# Mutations in a minibinder directed at a SleB domain protein

The target was a cell wall hydrolase SleB domain-containing protein from Paracoccus litorisediminis. The site lay mainly near its N-terminus, along a largely hydrophobic helix and the following loop.

Target sequence: MLIMRPLEIVLSLFLTSGVDPAQYTPADALCLTRVVYHEARGESLKGQKAVAHVVLNRAEDDRYPDDVCAVTKQPAQFAPQVRRKPGRVDEPEAFKRAAKAALGAMAGETDPTHGATHFYAPKGGTRPGWARKMRVAAVVGGHKFLKGRR

Starting sequence of the 86-residue binder: ELEVVEYESGLPEEYLKKLKEKNPNFRRTFENAKKDGARVEIVGNTLYIEMPKEAYEKYKDKLEIYKAWIDDIARLLREFEEEERR

Folding the sequences together gives this model.
């Protein structure tokens, strides 16, 4: 049985991608892929790109770190697994799909969230208090994506 | 007069070749540099570039970006290999 390491999956795809080397690093790609995998691996490609775009939108927003990896590691923002050391992934093919979605977003593919900086899964519990102060910019799969009010 | 850049990467040869041959941004940059007289060759893990001095001045900042990018990939590979041996 072949076991693909998360880094090998991301690098194999990153090297042939349209990602601008002046804008994003390979480390950015790995960090972003891990968010997409842990937050959206069961979602469609569009839904996974949507989650990826939230992270990228934050990195371009002055209220957040401008480094993708720093955004992904902010406390209490994403699944705890994102902040831990990379390990083997349970679902390598799902991780590869997450990497494709992340790299597509980094390469400038259309943002289905229209600039959202937040998301949550309504099915997973009660609406977060912060969502009351924001507007829903998109609904993709099992996630609502939100941005600041006008 | 030619400027010669010799860059020994930390990458396995197949990664460096894939980058040169299949990465859209790399390919576009080096195709444009070839129009300006550059020659690019890979031997093992080393990238050799010869170009007229005027072309070098035009592309040197991009070359530094690509070198930093390649260095980052090599660093990540080393760190993951060291963690796996643990």
């Amino acid at each position: 049985m072949l076991i693909m390491r998360p880094l090998e999956i991301v690098l194999s795809l990153f090297l042939t991608s349209g990602v601008d080397p002046a804008q994003y690093t390979p480390a950015d790609a790995l960090c972003l892929t891990r968010v997409v995998y842990h937050e959206a691996r069961g979602e469609s490609l569009k839904g996974q790109k949507a989650v990826a775009h939230v992270v990228l939108n934050r990195a371009e927003d002055d209220r957040y770190p401008d480094d993708v990896c720093a955004v992904t590691k902010q406390p209490a923002q994403f699944a705890p697994q994102v902040r831990r050391k990379p390990g083997r992934v349970d679902e390598p093919e799902a991780f590869k799909r997450a990497a494709k979605a992340a790299l597509g977003a980094m390469a400038g593919e259309t943002d289905p969230t229209h600039g959202a900086t937040h998301f949550y899964a309504p099915k997973g519990g009660t609406r977060p208090g912060w969502a009351r102060k924001m507007r829903v910019a998109a609904v993709v799969g099992g996630h609502k994506f939100l941005k600041g009010r006008r | 007069e030619l400027e010669v850049v010799e860059y020994e990467s930390g990458l396995p040869e197949e990664y460096l070749k894939k980058l040169k041959e299949k990465n859209p941004n790399f390919r576009r940059t080096f195709e444009n540099a070839k129009k300006d007289g550059a020659r690019v060759e890979i031997v093992g893990n080393t990238l050799y570039i010869e170009m007229p001095k005027e072309a070098y001045e035009k592309y040197k900042d991009k070359l530094e970006i690509y070198k930093a990018w390649i260095d980052d990939i090599a660093r990540l590979l080393r760190e993951f290999e060291e963690e796996e041996r643990r």

All structures, gains and losses described here were computational estimates, not measurements. Each candidate was built on, and compared with, the incumbent, the best design up to that point. Mutations always refer to the binder.

## 1. D72R/E83N

In binder helix 3, D72 rested on target P26, while E83 grazed target K85 and P86. The variant was predicted to perform worse than the incumbent. It yielded no reliable pose, leaving the cause unclear.

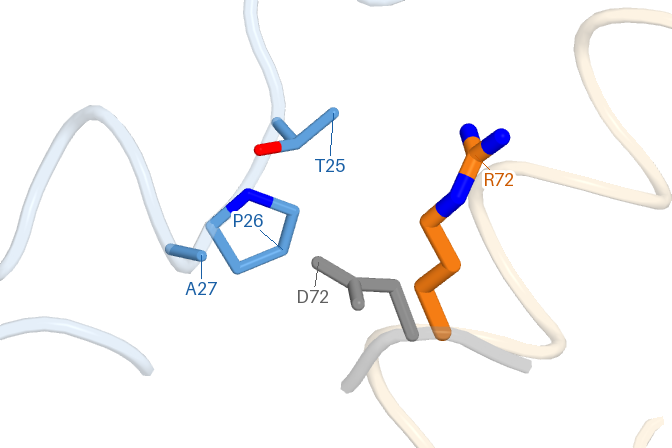
D72R near target T25, P26 and A27, with the old side chain gray, the new one orange and target residues blue. Throughout, dashed lines are the polar contacts of just the one model drawn; the text follows the consensus of the predictions, so the two can differ.

## 2. N25H/L77E

N25, in binder helix 2, hydrogen-bonded to the backbone of target G18 and V19 and touched P21; L77, in helix 3, contacted target L7 and L11. The mutant was expected to bind far more avidly and became the incumbent. H25 kept the G18 bond and lay against target D20 and P21, while E77 formed a salt bridge with target R5. Binder Y15 and W69 also gained backbone hydrogen bonds. Both loop coverage and charge pairing may have contributed.

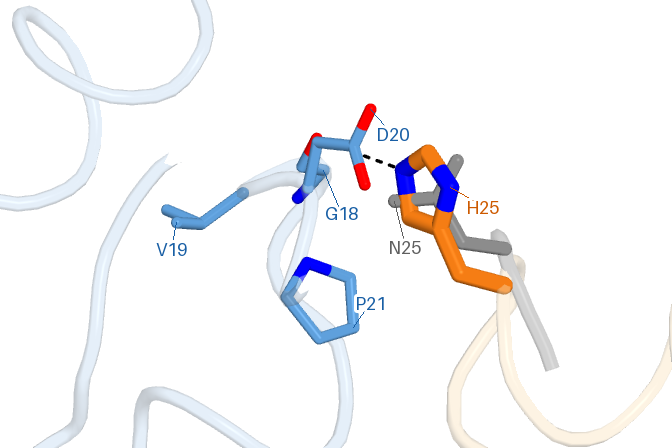
N25H beside target G18, V19, D20 and P21.

## 3. H25S/E77L

These mutations replaced the histidine on the target loop and the glutamate paired with target R5. Making them lowered predicted binding. S25 touched only target P21, and L77 regained target L11 at the expense of the salt bridge. Either lost polar interaction could have mattered.

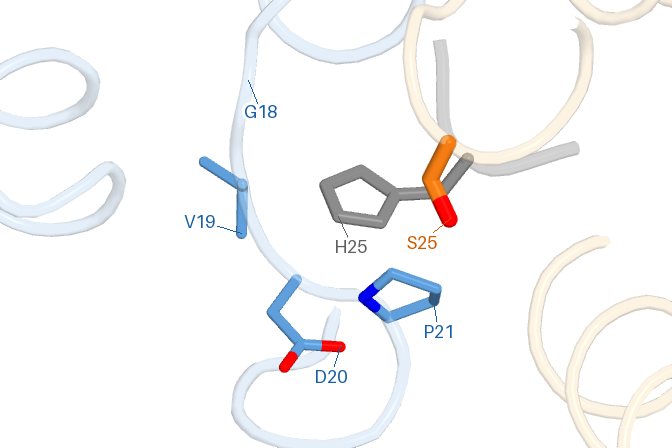
H25S beside target G18, V19, D20 and P21.

## 4. K18Y/I65F

K18, in binder helix 1, touched target L15; I65, in helix 3, touched target A22. With both aromatics in place, modelled engagement was much weaker. No dependable pose emerged, so crowding by the rings remained conjecture.

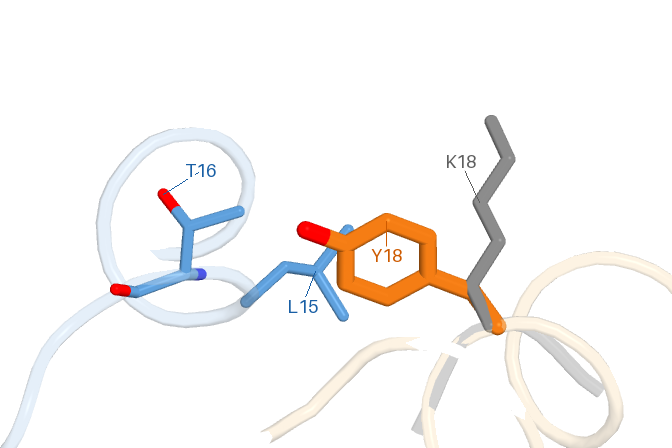
K18Y overlaid on the earlier design's pose, near target L15 and T16.

## 5. K22E/L76P

K22, in binder helix 1, only brushed target L15, whereas L76, in helix 3, nestled against target L7, P26 and A27. The change severely hurt predicted binding. The complex could not be placed with confidence; proline, lacking a backbone NH, may have disrupted the helix.

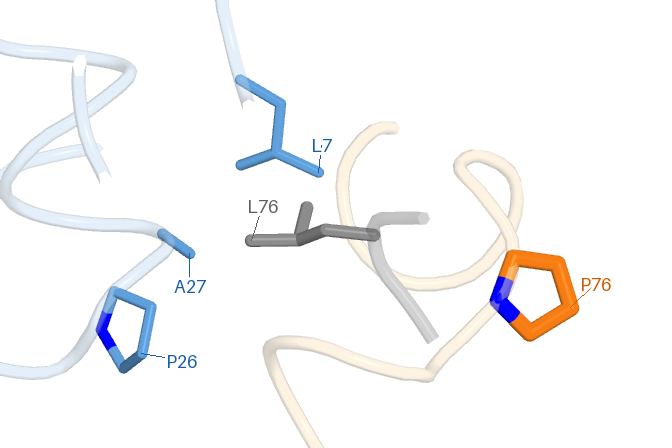
L76P overlaid on the earlier design's pose, near target L7, P26 and A27.

## 6. I65R/E77R

Binder I65 contacted target A22, and E77 paired with target R5. Computed binding strength shrank sharply. R65 still touched A22, while R77 reached target L7 and L11 and paired with E8. That new bridge apparently could not offset losing the R5 pairing, adding positive charge, or both.

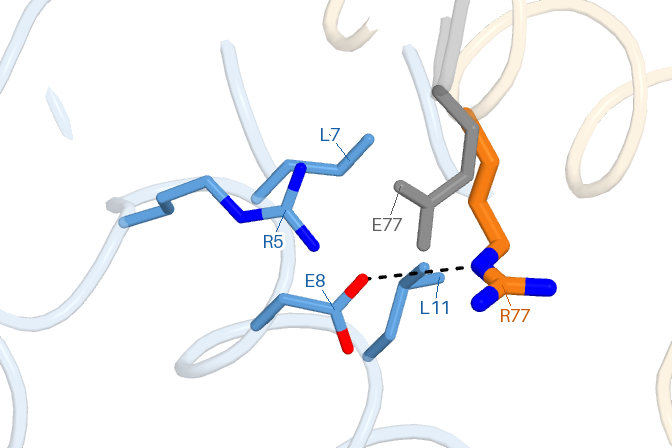
E77R among target R5, L7, E8 and L11.

## 7. L76I/R86Y

Binder L76 met target L7, P26 and A27; terminal R86 had no stable partner. The variant performed far worse than the incumbent in the prediction. I76 kept the same neighbors, Y86 found none, and binder Y15 lost its hydrogen bond to target L11. These contacts hardly explained so large a drop.

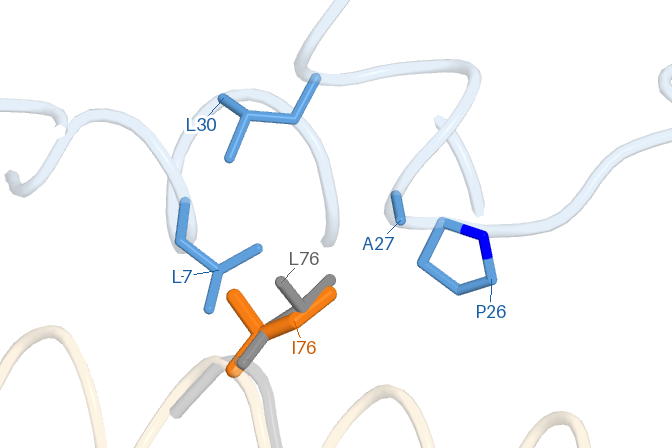
L76I among target L7, P26, A27 and L30.

## 8. L76F/E84Y

Binder L76 occupied the same hydrophobic patch, and E84, late in helix 3, skimmed target R5. The mutant was expected to bind much less avidly. F76 added target L30, and Y84 met target R5, P86 and G87, but binder Y15 and D72 lost backbone hydrogen bonds. The added bulk may have shifted the binder.

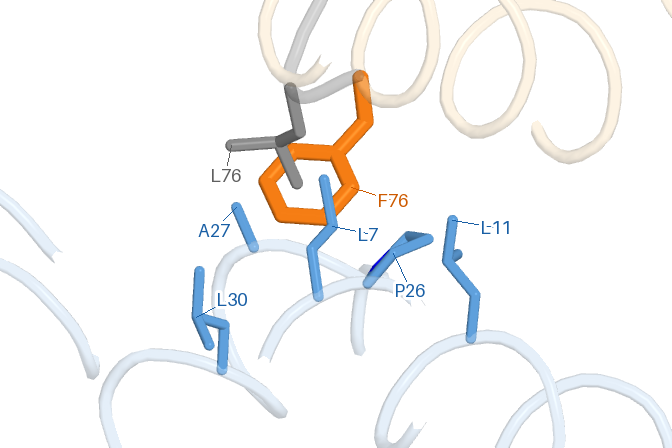
L76F among target L7, L11, P26, A27 and L30.

## 9. E77L/F80D

Binder E77 held target R5, while F80, a helical turn later, lay against target L7, L30 and P86. Introducing these mutations raised predicted binding, and the candidate became the incumbent. D80 took over the R5 salt bridge, and L77 covered target L7 and L11. Unlike candidate 3, this design restored leucine while retaining an acid for R5, plausibly satisfying both needs.

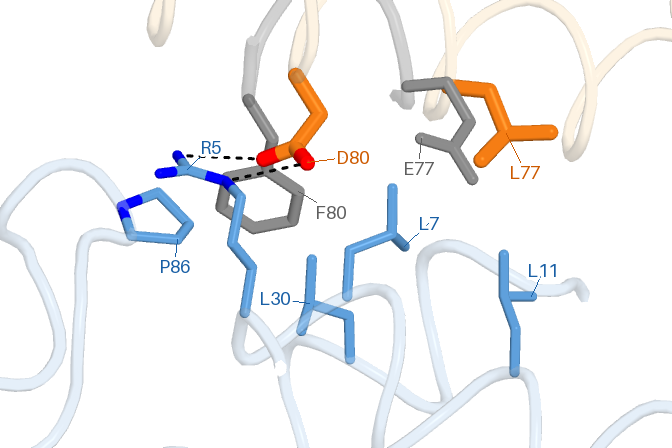
F80D and E77L near target R5, L7, L11, L30 and P86.

## 10. Y66F/I73M

In binder helix 3, Y66 touched target P21, and I73 touched target L11, F14 and P26. With both mutations in place, modelled engagement improved, and they were carried forward. F66 stayed on P21, M73 exchanged F14 for target L15, and binder K18 gained a hydrogen bond to target S12. Flexible methionine may have fitted better, although hydroxyl removal at position 66 could also have helped.

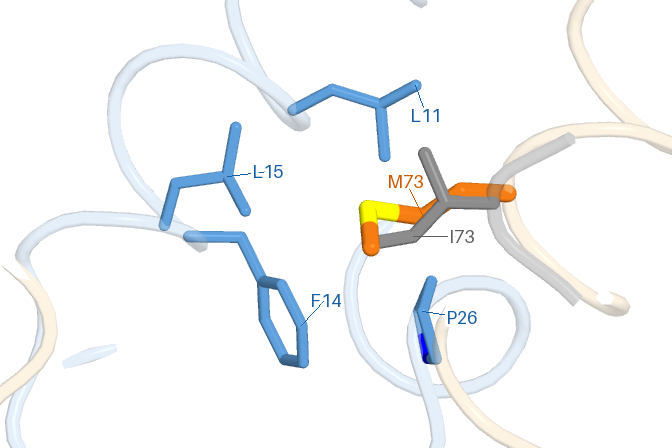
I73M among target L11, F14, L15 and P26.

## 11. Y15W/L76R

Y15, in binder helix 1, lay on target L11 and L15; L76 lay on target L7, P26 and A27. The change hurt predicted binding. W15 added target S12, but binder K18 lost its bond there, and R76 gave up P26. A charged side chain probably suited that nonpolar patch poorly.

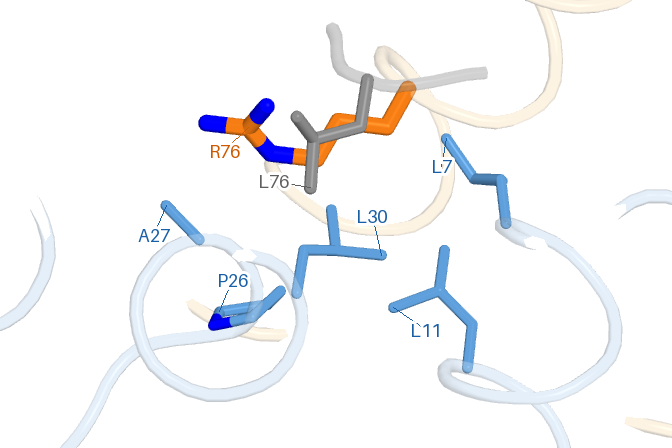
L76R among target L7, L11, P26, A27 and L30.

## 12. G10S/M73I

G10, in a binder loop, had no lasting target contact; M73 spanned target L11, L15 and P26. Computed binding strength fell. S10 remained off the interface and I73 lacked the L15 contact, consistent with a benefit from methionine's reach, though serine might have altered the loop.

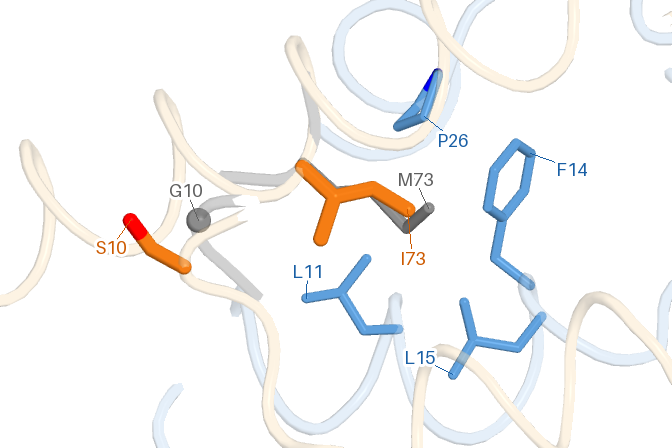
M73I and G10S, with target L11, F14, L15 and P26.

## 13. R75E/D80T

R75, in binder helix 3, just reached target A27, and D80 paired with target R5 while touching L7. The variant was predicted to underperform the incumbent. E75 made no persistent contact, and T80 touched only R5. Losing the salt bridge was a likely cost.

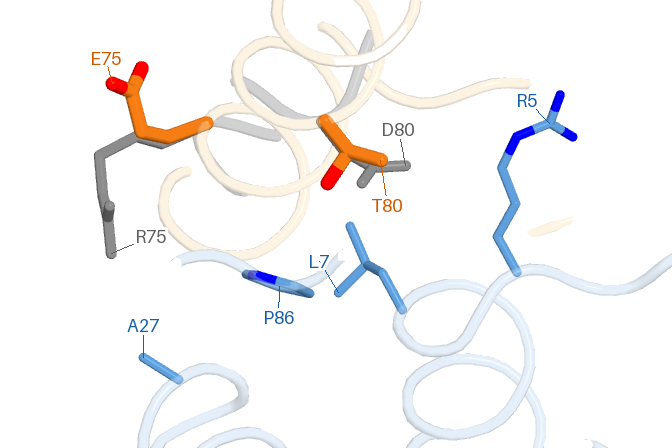
D80T and R75E near target R5, L7, A27 and P86.

## 14. L77H/D80G

Binder L77 covered target L7 and L11, and D80 bridged to target R5. The mutant was expected to bind far less avidly. H77 and G80 barely met the target, suggesting that hydrophobic packing and charge pairing had failed together. Glycine may also have loosened the helix.

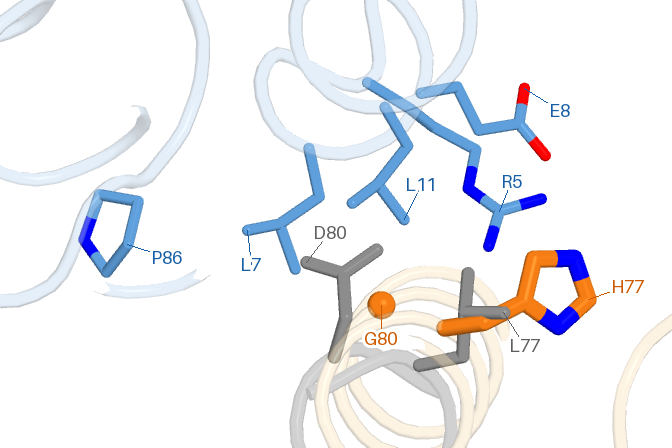
D80G and L77H near target R5, L7, E8, L11 and P86.

## 15. Y15E/E84L

Binder Y15 contacted target L11 and L15, while E84 now formed another salt bridge with target R5. Making these mutations drove predicted binding steeply down. E15 retained only L15, and L84 touched R5 without pairing with it. Each side chain seemed mismatched, an acid facing leucine and a leucine facing arginine.

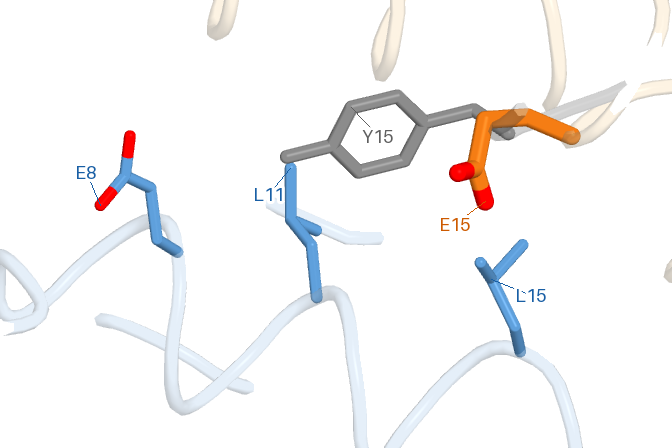
Y15E near target E8, L11 and L15.

## 16. Y15I/D72R

Binder Y15 covered the same leucines; D72 touched target P26 and hydrogen-bonded to the A27 backbone. With these mutations in place, modelled engagement was far poorer. I15 missed target L11, and R72 touched only target T25. Isoleucine was perhaps too short, and arginine could not accept a hydrogen bond as aspartate had.

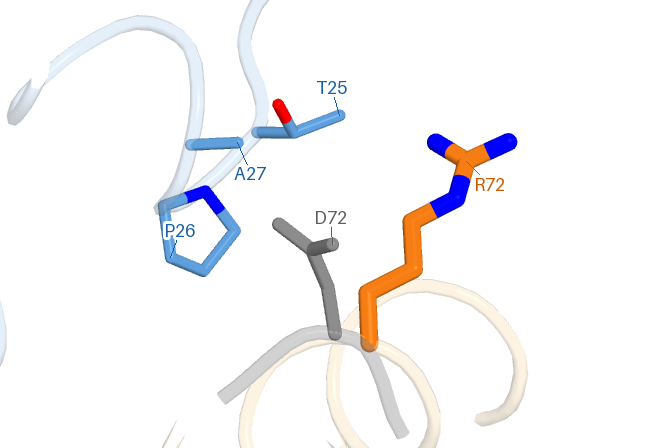
D72R near target T25, P26 and A27.

## 17. K22Y/D80E

Binder K22 rested on target T16, and D80 paired with target R5. The change was computed to hurt binding. Y22 kept T16 and E80 kept the salt bridge, but the longer acid lay close to target E8, possibly causing repulsion.

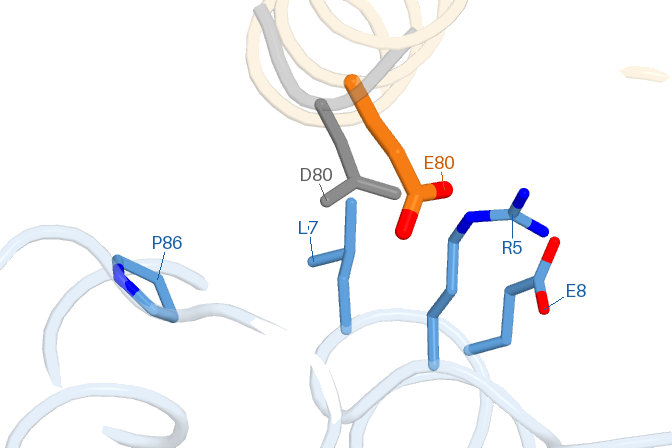
D80E near target R5, L7, E8 and P86.

## 18. K18D/H25I

Binder K18 hydrogen-bonded to target S12 and touched L15 and T16; H25 hydrogen-bonded to target G18 and touched D20 and P21. Predicted binding strength declined. D18 scarcely reached L15, while I25 contacted G18 and P21 without bonding. Either missing hydrogen bond may have contributed.

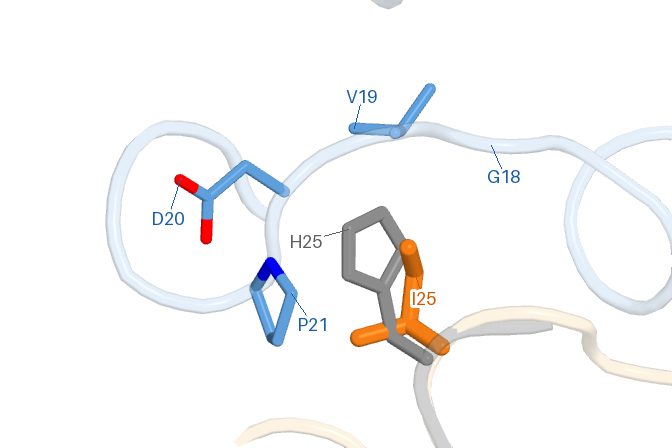
H25I beside target G18, V19, D20 and P21.

## The best design and the target's preferences

Candidate 10 ranked best, with a confidently modelled interface and much stronger predicted binding than the start. It carried N25H, Y66F, I73M and F80D, with position 77 back at leucine.

Final sequence: ELEVVEYESGLPEEYLKKLKEKNPHFRRTFENAKKDGARVEIVGNTLYIEMPKEAYEKYKDKLEIFKAWIDDMARLLREDEEEERR

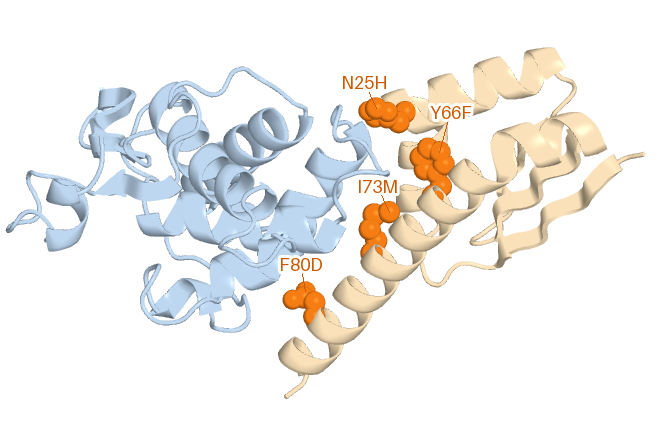
The final complex, with the target pale blue, the binder pale orange and side chains differing from the start as orange spheres.

Because mutations came in pairs, individual preferences remained inferences. The predictions favored a hydrophobic core of binder Y15, M73, L76 and L77 over target L7, L11, L15 and P26, with F66 and the unvaried W69 against target P21. Around it, they favored hydrogen bonds from binder H25 to the target G18 backbone, K18 to target S12, and D72 to the target A27 backbone. Target R5 appeared to need an acidic partner, best supplied by a short aspartate at binder position 80 alongside E84.

The predictions disfavored candidates that left R5 unpaired, brought an acid close to target E8, placed arginine at binder position 72, or replaced binder Y15 or L76, even with other hydrophobic residues.